Mutating a minibinder against a plant HscB co-chaperone domain protein

The target is the co-chaperone HscB C-terminal oligomerisation domain-containing protein from Mesangiospermae.

Target sequence: MQLEGAHVDEEQTVSDPELLAEIMEIREAVEEVANPPALQQIQFQVKGSLDHWSKSFENAFKKRKFKEAITSIQRMTYYSRINEEIMRKL

Starting minibinder, 68 residues: MKEGKEEYLEKIIKKFMKFLKEIKKEEEGNPDSKEKVKELEYFVFILFKPKKSFSAILKILKLIEKIV

Modelled complex:
């Protein structure tokens, strides 16, 4: 069996400009901050968002609401990348 | 200190494995859907073998949405 459809078309959440603006603002803050305690405060916020969407995924997937589950994972991807950026600076 | 995405990925994968067990029981008497479930199971195995990632999870979820 071939892994067709492995097209890495990261379907952006194109219809949620407020989310994208939030993500950009957090990334800019992470880039500008060098103080470990301040980075940890941002990390705490980001981990809260990760937990929120993780619970959203679990609830949606349990109910077989797969479009909502996909959305939740897409949200987690954004916050997970930010957490990785913070981890590299700490 | 292996913080970050690994904890979330493991939780999601456990949910996928539980889901696979559930649909295997649900489709036990239906030959057509039984074959689709086997394909899904194989696809899950192939995608996670090299590396766990949110990208692999999204591919699996999209396949689940089409099959189920």
């Amino acid at each position: 069996m071939q892994l067709e459809g492995a097209h890495v078309d990261e379907e952006q959440t194109v219809s949620d400009p407020e989310l994208l603006a939030e993500i950009m603002e957090i990334r800019e803050a992470v880039e500008e901050v060098a103080n470990p305690p301040a980075l940890q405060q941002i990390q705490f916020q980001v981990k809260g968002s990760l937990d929120h969407w993780s619970k959203s995924f679990e609830n949606a997937f349990k109910k077989r609401k797969f479009k909502e589950a996909i959305t939740s994972i897409q949200r987690m991807t954004y916050y997970s990348r930010i957490n990785e950026e913070i981890m590299r600076k700490l | 200190m292996k913080e970050g995405k690994e904890e979330y990925l493991e939780k999601i994968i456990k949910k996928f494995m539980k889901f696979l067990k559930e649909i295997k029981k649900e489709e036990e008497g239906n030959p057509d859907s039984k074959e689709k479930v086997k394909e899904l199971e194989y696809f899950v195995f192939i995608l996670f073998k090299p590396k766990k990632s949110f990208s692999a999870i999204l591919k699996i979820l999209k396949l689940i949405e089409k099959i189920v």

Every structure and every effect on binding described here is a computer prediction, not a measurement.

The first design carries L47K, I64Y, E65A and V68T, and it underperforms the starting binder in silico by a wide margin. In the starting complex, the binder's Ile64, Glu65 and Val68 gather around target Phe66 at the end of helix 3, with Ile64 also reaching target Phe61. Leu47, in binder helix 2, has no stable contact. The variant cannot be placed reliably, so disturbed packing around Phe66 and a disturbed fold both remain possible causes.

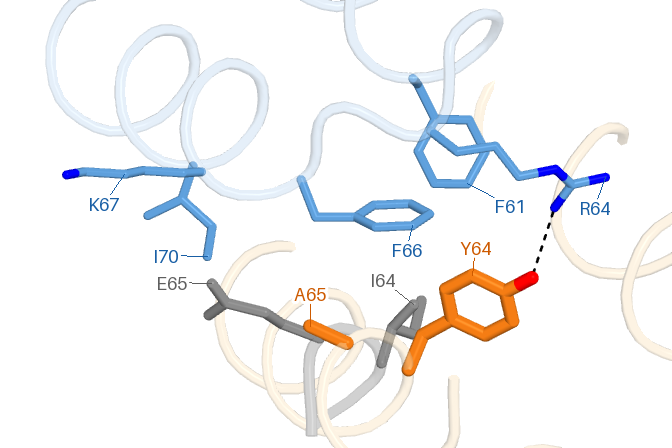
E65A and I64Y near target Phe61, Phe66 and Lys67, with old side chains in gray, new ones in orange and target residues in blue. In every panel, a dashed line is a polar contact in that particular model; only those that persist from model to model count as bonds in the text.

L63K, alone in helix 3, is predicted to bind far more weakly than the start. Neither side chain holds onto the target, but elsewhere binder Tyr8 loses its hydrogen bond to target Asp51, and binder Ile12 moves from target Ile73 to Ser54 and Met76. A charge in place of this leucine may alter how the binder's helices sit together.

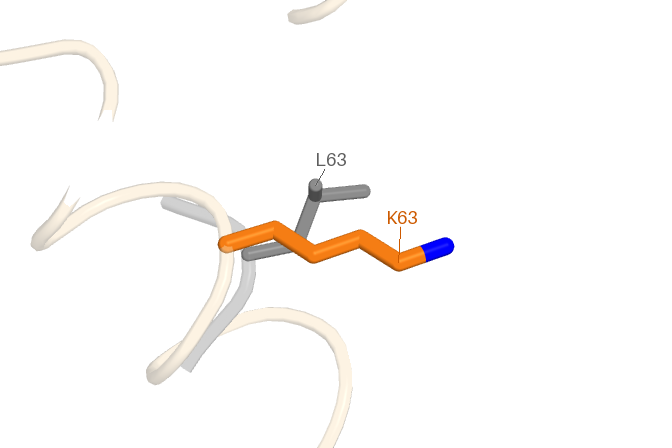
L63K, with no target residue near enough to draw.

With I12A, E39S, L58N and L61A, the modelled interface deteriorates severely. The binder's Ile12, Leu58 and Leu61 originally cover a hydrophobic patch that includes target Phe57, Phe61, Ile70 and Ile73, while its Glu39 makes no lasting contact. No dependable pose emerges. Two alanines and a polar asparagine probably leave too little nonpolar surface to cover the patch.

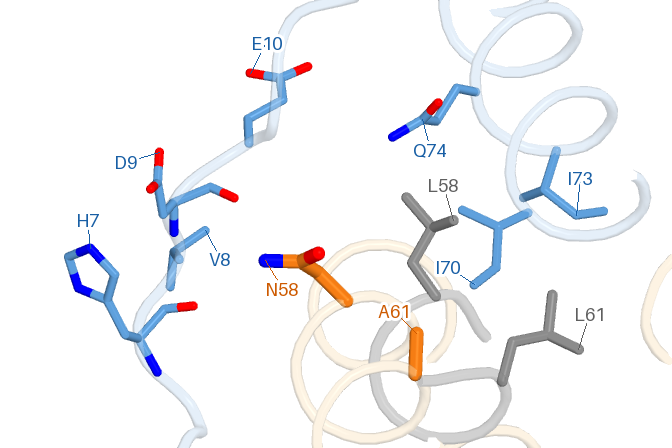
L61A and L58N overlaid on the earlier pose, with target residues including Ile70, Ile73 and Gln74.

The next design combines K5E, F19Y, E39K and L58R, and it underperforms heavily in silico. Binder Lys5 forms a salt bridge with target Glu84, whereas Glu5 puts like charges together. Tyr19 hydrogen-bonds to target Glu58 but gives up the phenylalanine's contacts with Arg64 and Phe66, and Arg58 hydrogen-bonds to target Thr77 but leaves Ile70. Position 39 stays out of contact. The new polar bonds apparently do not repay the repulsion and lost packing.

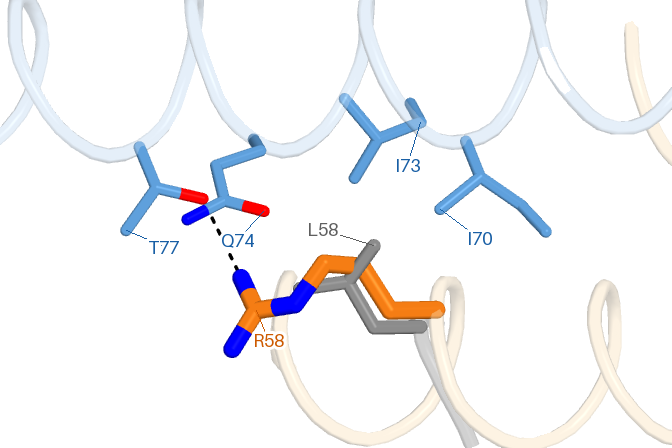
L58R beside target Ile70, Ile73, Gln74 and Thr77.

I13L, in helix 1, outperforms the start in silico and becomes the incumbent, the design on which further mutations are made. Neither residue touches the target consistently, and the only other change is that binder Ile12 and Leu61 lose contact with target Ile73. The contacts do not explain the gain, although leucine's greater preference for helices could play a part.

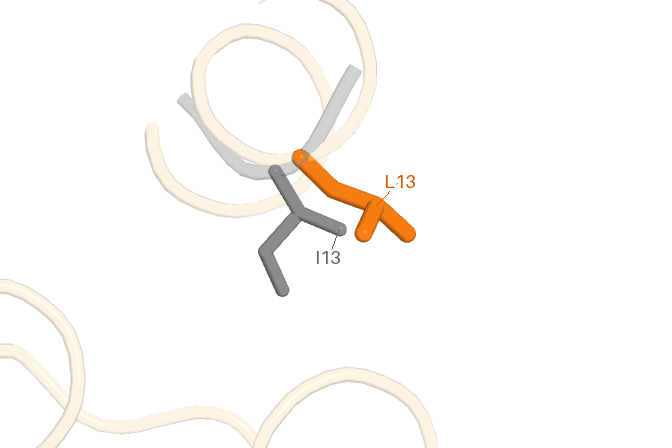
I13L, with no target residue within drawing range.

Adding Y8D, F54W, I64V and E65K gives a design predicted to bind much more weakly than the incumbent. Binder Tyr8 normally rests against target Leu50, Ser54 and Met76 and hydrogen-bonds to Asp51, and binder Phe54 lies over target Ile73, Met76, Thr77 and Ser80. Aspartate would remove the first ring and bring a negative charge near Asp51, tryptophan may crowd the second site, and the other two mutations alter the surroundings of target Phe66. Without a reliable pose, these remain conjectures.

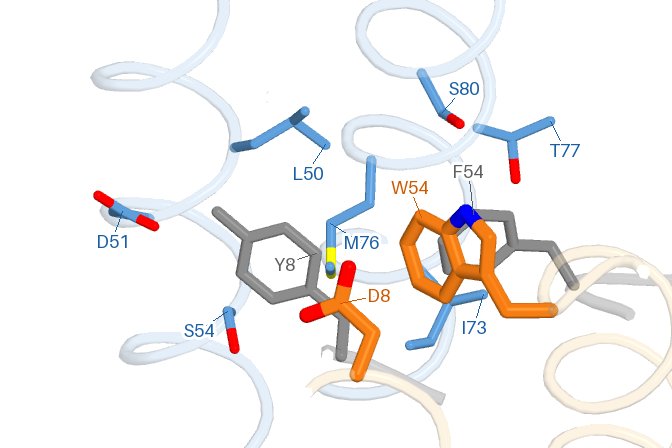
Y8D and F54W superposed on the earlier pose, near target Leu50, Asp51, Met76 and Thr77.

The modelled interface also deteriorates sharply under Y8F, E22K, L61I and I64V. Phe8 keeps target Leu50 and Met76 but has no hydroxyl for Asp51, and Lys22 forfeits the salt bridge to target Arg64. Binder Ile61 keeps the leucine's partners and adds target Phe66, while the shorter Val64 no longer reaches target Phe61. Several modest losses may be adding up, even though three of the substitutions are conservative.

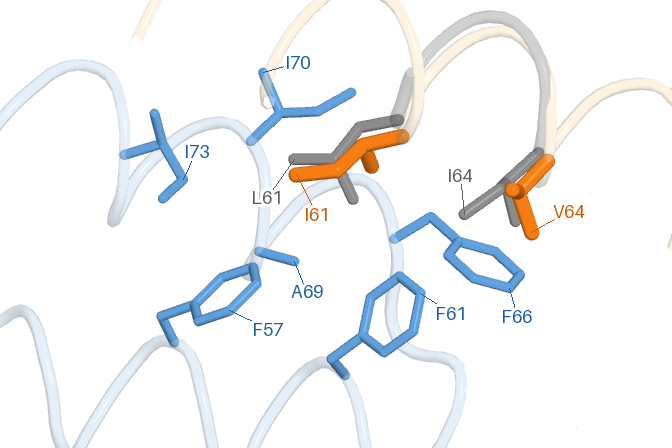
L61I and I64V among target Phe57, Phe61, Phe66 and Ile70.

A design with K2E, K11Q, I57T and L61M greatly underperforms the incumbent in silico. The two lysines had little or no contact to lose. In helix 3, however, Ile57 lay against target Ile73, and Leu61 against target Phe57, Phe61, Ala69 and Ile70. Neither Thr57 nor Met61 keeps a steady contact, and the binder adopts another pose, which suggests that the original pair helps to seat it.

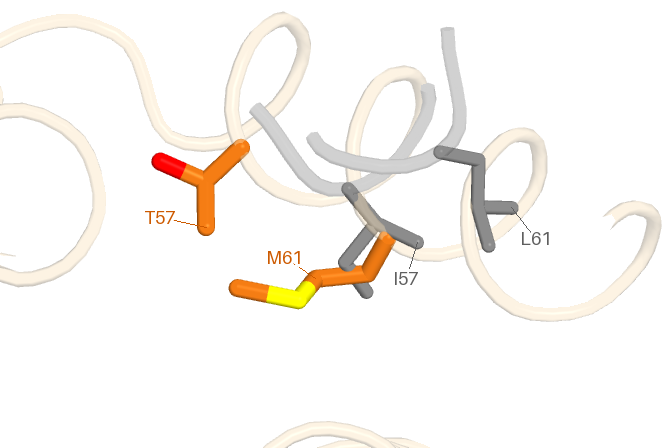
L61M and I57T with the old binder laid onto the new pose and no target residue close enough to show.

For F16Y, F54L, I57L and E65Q together, predicted binding is far weaker. The replaced residues span much of the interface: Phe16 meets target Phe61, Phe54 and Ile57 share target Ile73, and Glu65 leans on target Phe66. The variant finds no trustworthy placement. Side-chain shape may matter here as well as chemical class, but no single mutation can be blamed.

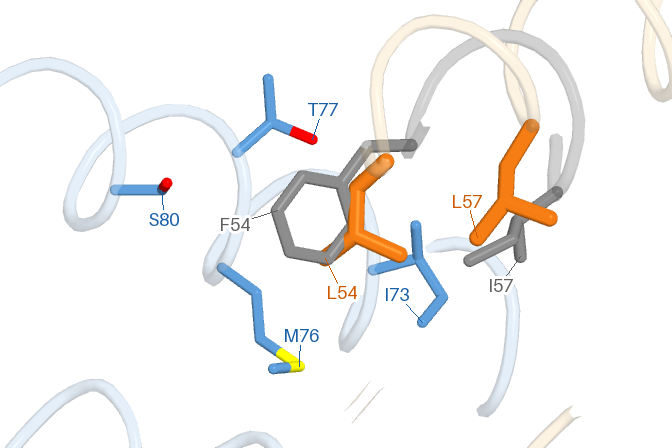
F54L and I57L set onto the earlier pose, beside target Ile73, Met76, Thr77 and Ser80.

G4F, in the N-terminal loop, leaves predicted binding about the same and is not kept. Where glycine had no regular partner, phenylalanine reaches target Gln43, Lys47, Leu50 and Asn83. The extra contact brings no evident benefit, perhaps because this edge of the site is largely polar.

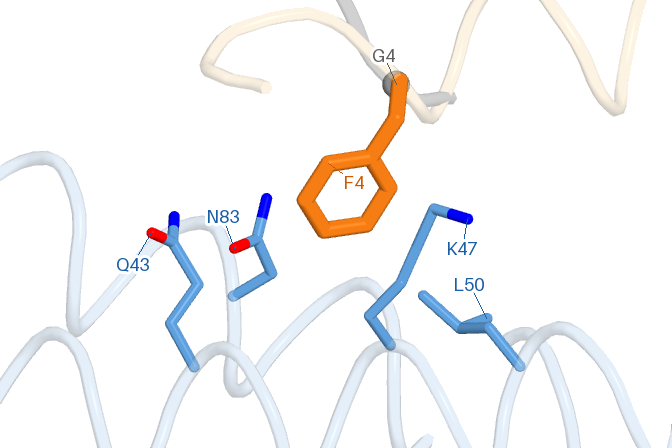
G4F with target Gln43, Lys47, Leu50 and Asn83.

The helix 1 mutation I23V underperforms in silico. Both side chains only graze target Arg64, and binder Leu61 even regains target Ile73, so the contacts offer no explanation. The smaller valine may support the binder's own fold less well.

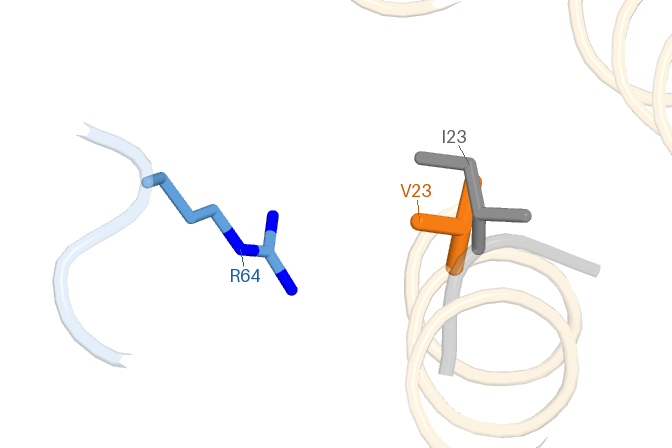
I23V next to target Arg64.

With K5V, K11H, K15L and I23L, all in helix 1, the design is predicted to bind more tightly, and these mutations join I13L in the incumbent. Val5 trades the salt bridge with target Glu84 for packing against Ser80. His11 hydrogen-bonds to target Glu58, which Lys11 only brushed. Leu15 keeps the lysine's contacts with target Glu58 and Phe61 and adds Phe57, plausibly a better match for this aromatic surface. Leu23 has no stable contact, and binder Leu61 again meets target Ile73. The gain belongs to the set, since none of the four is tested alone.

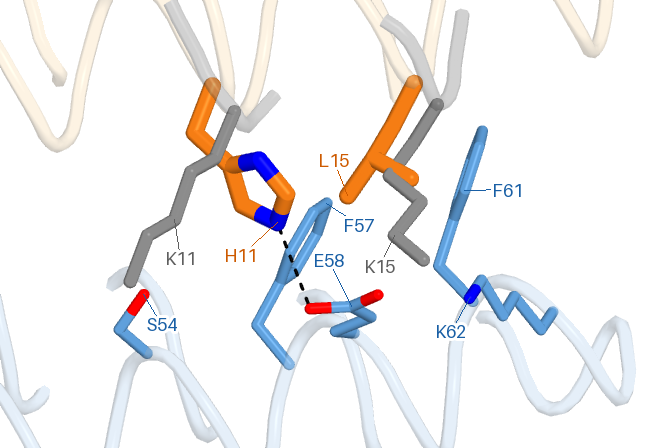
K15L and K11H facing target Phe57, Glu58 and Phe61.

Against this new incumbent, Y8M, E22K, F54H and L58I make the modelled interface deteriorate markedly. Met8 retains much of the tyrosine's packing but not its hydrogen bond to target Asp51, and Lys22 again loses target Arg64. His54 touches only target Thr77, and Ile58 only Ile73. The likely cost is thinner hydrophobic cover from helix 3, combined with the loss of polar links at both ends of helix 1.

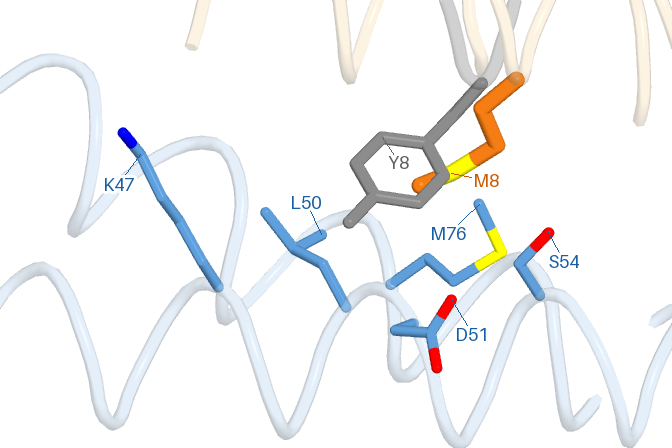
Y8M near target Leu50, Asp51, Ser54 and Met76.

L61Y by itself is predicted to bind far more weakly. The binder's leucine fits among target Phe57, Phe61, Ala69, Ile70 and Ile73, whereas tyrosine contacts only Phe66 and Ile70. Binder Ile64 also loses target Phe61, and binder Glu65 loses both target Phe66 and a salt bridge to Lys67. The pocket appears too small for the ring and its hydroxyl, which may push the end of helix 3 away.

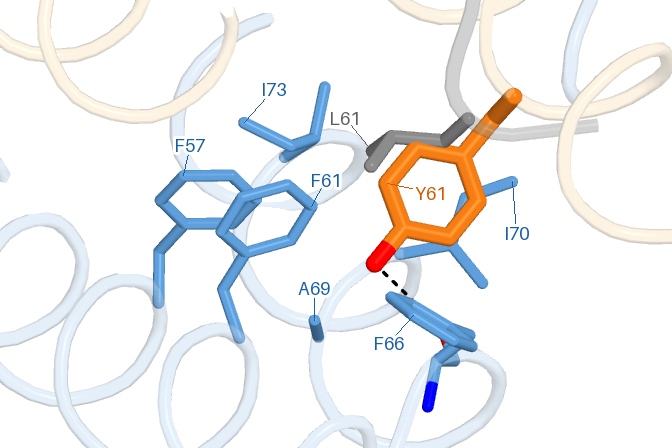
L61Y amid target Phe57, Phe61, Phe66, Ala69, Ile70 and Ile73.

The combination of G4F, F19G, S55P and V68A underperforms the incumbent in silico. Phe4 again picks up contacts at the edge of the site, but Gly19 abandons target Phe61, Arg64 and Phe66, and binder Val5 loses target Ser80. Ala68 still touches Phe66, and position 55 remains without a partner. Removing the Phe19 ring is a plausible cause, though glycine and proline can also unsettle helices.

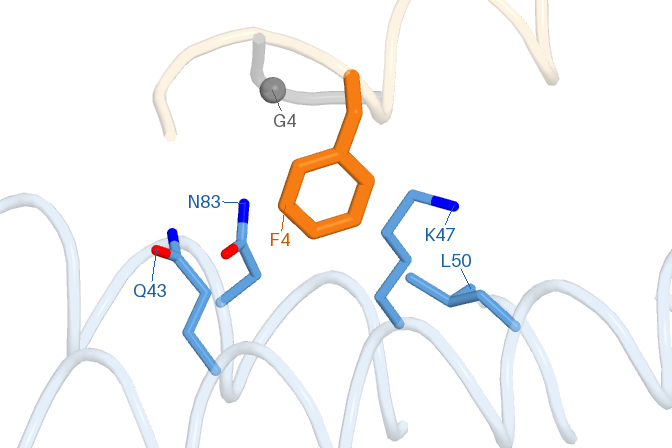
G4F with the old binder laid onto the new pose, near target Gln43, Lys47, Leu50 and Asn83.

Predicted binding is weaker with K2L, L15Y, F19Y and K59R. Positions 2 and 59 have no persistent contact before or after, and both tyrosines keep their predecessors' partners. The only contact lost is between binder Glu65 and target Phe66, so the contacts explain little. The added hydroxyls, which form no hydrogen bonds to the target here, may be costly to bury.

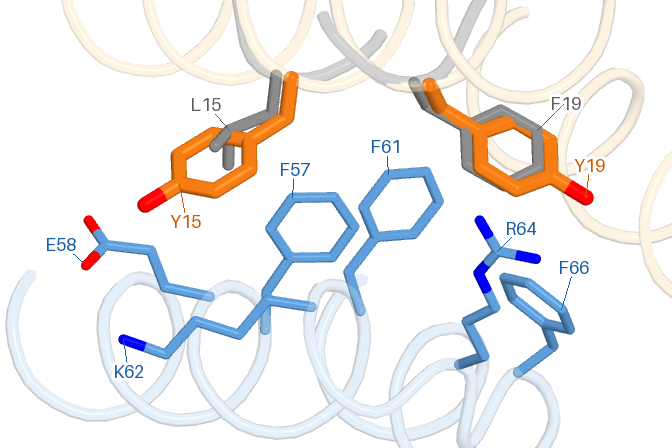
L15Y and F19Y against target Phe57, Glu58, Phe61, Arg64 and Phe66.

The best design overall carries K5V, K11H, I13L, K15L and I23L, and it is predicted to bind far more tightly than the start, with a confidently modelled interface.

Final sequence: MKEGVEEYLEHILKLFMKFLKELKKEEEGNPDSKEKVKELEYFVFILFKPKKSFSAILKILKLIEKIV

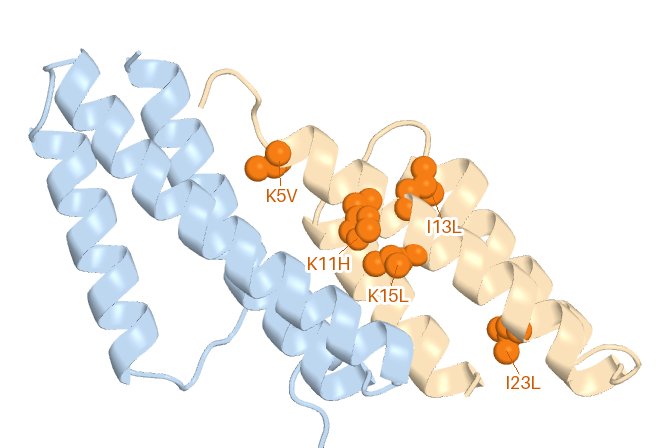
The final complex, with the target in pale blue, the binder in pale orange and side chains that differ from the start as orange spheres.

The predictions favor a binder whose helices 1 and 3 cover the target's Phe57, Phe61, Phe66, Ile70, Ile73 and Met76 with closely fitted nonpolar side chains. The clearest case is binder position 61, where leucine is strongly preferred to tyrosine. Around it, the binder's Ile12, Leu15, Phe16, Phe19, Phe54, Ile57, Leu58 and Ile64 carry the packing, although the evidence for each comes from combined mutations. At the margins, the favored design pairs Tyr8 with target Asp51, His11 with target Glu58, Glu22 and Glu26 with target Arg64, and Glu65 with target Lys67.

The models disfavor designs that shrink the central hydrophobic residues or make them polar, put tyrosine at binder position 19, or reverse the charges facing target Arg64 and Glu84. An extra ring at binder position 4 earns nothing. Binder positions with little or no target contact also need care: the predictions prefer leucine to isoleucine at 13, and they argue against valine at 23 and lysine at 63.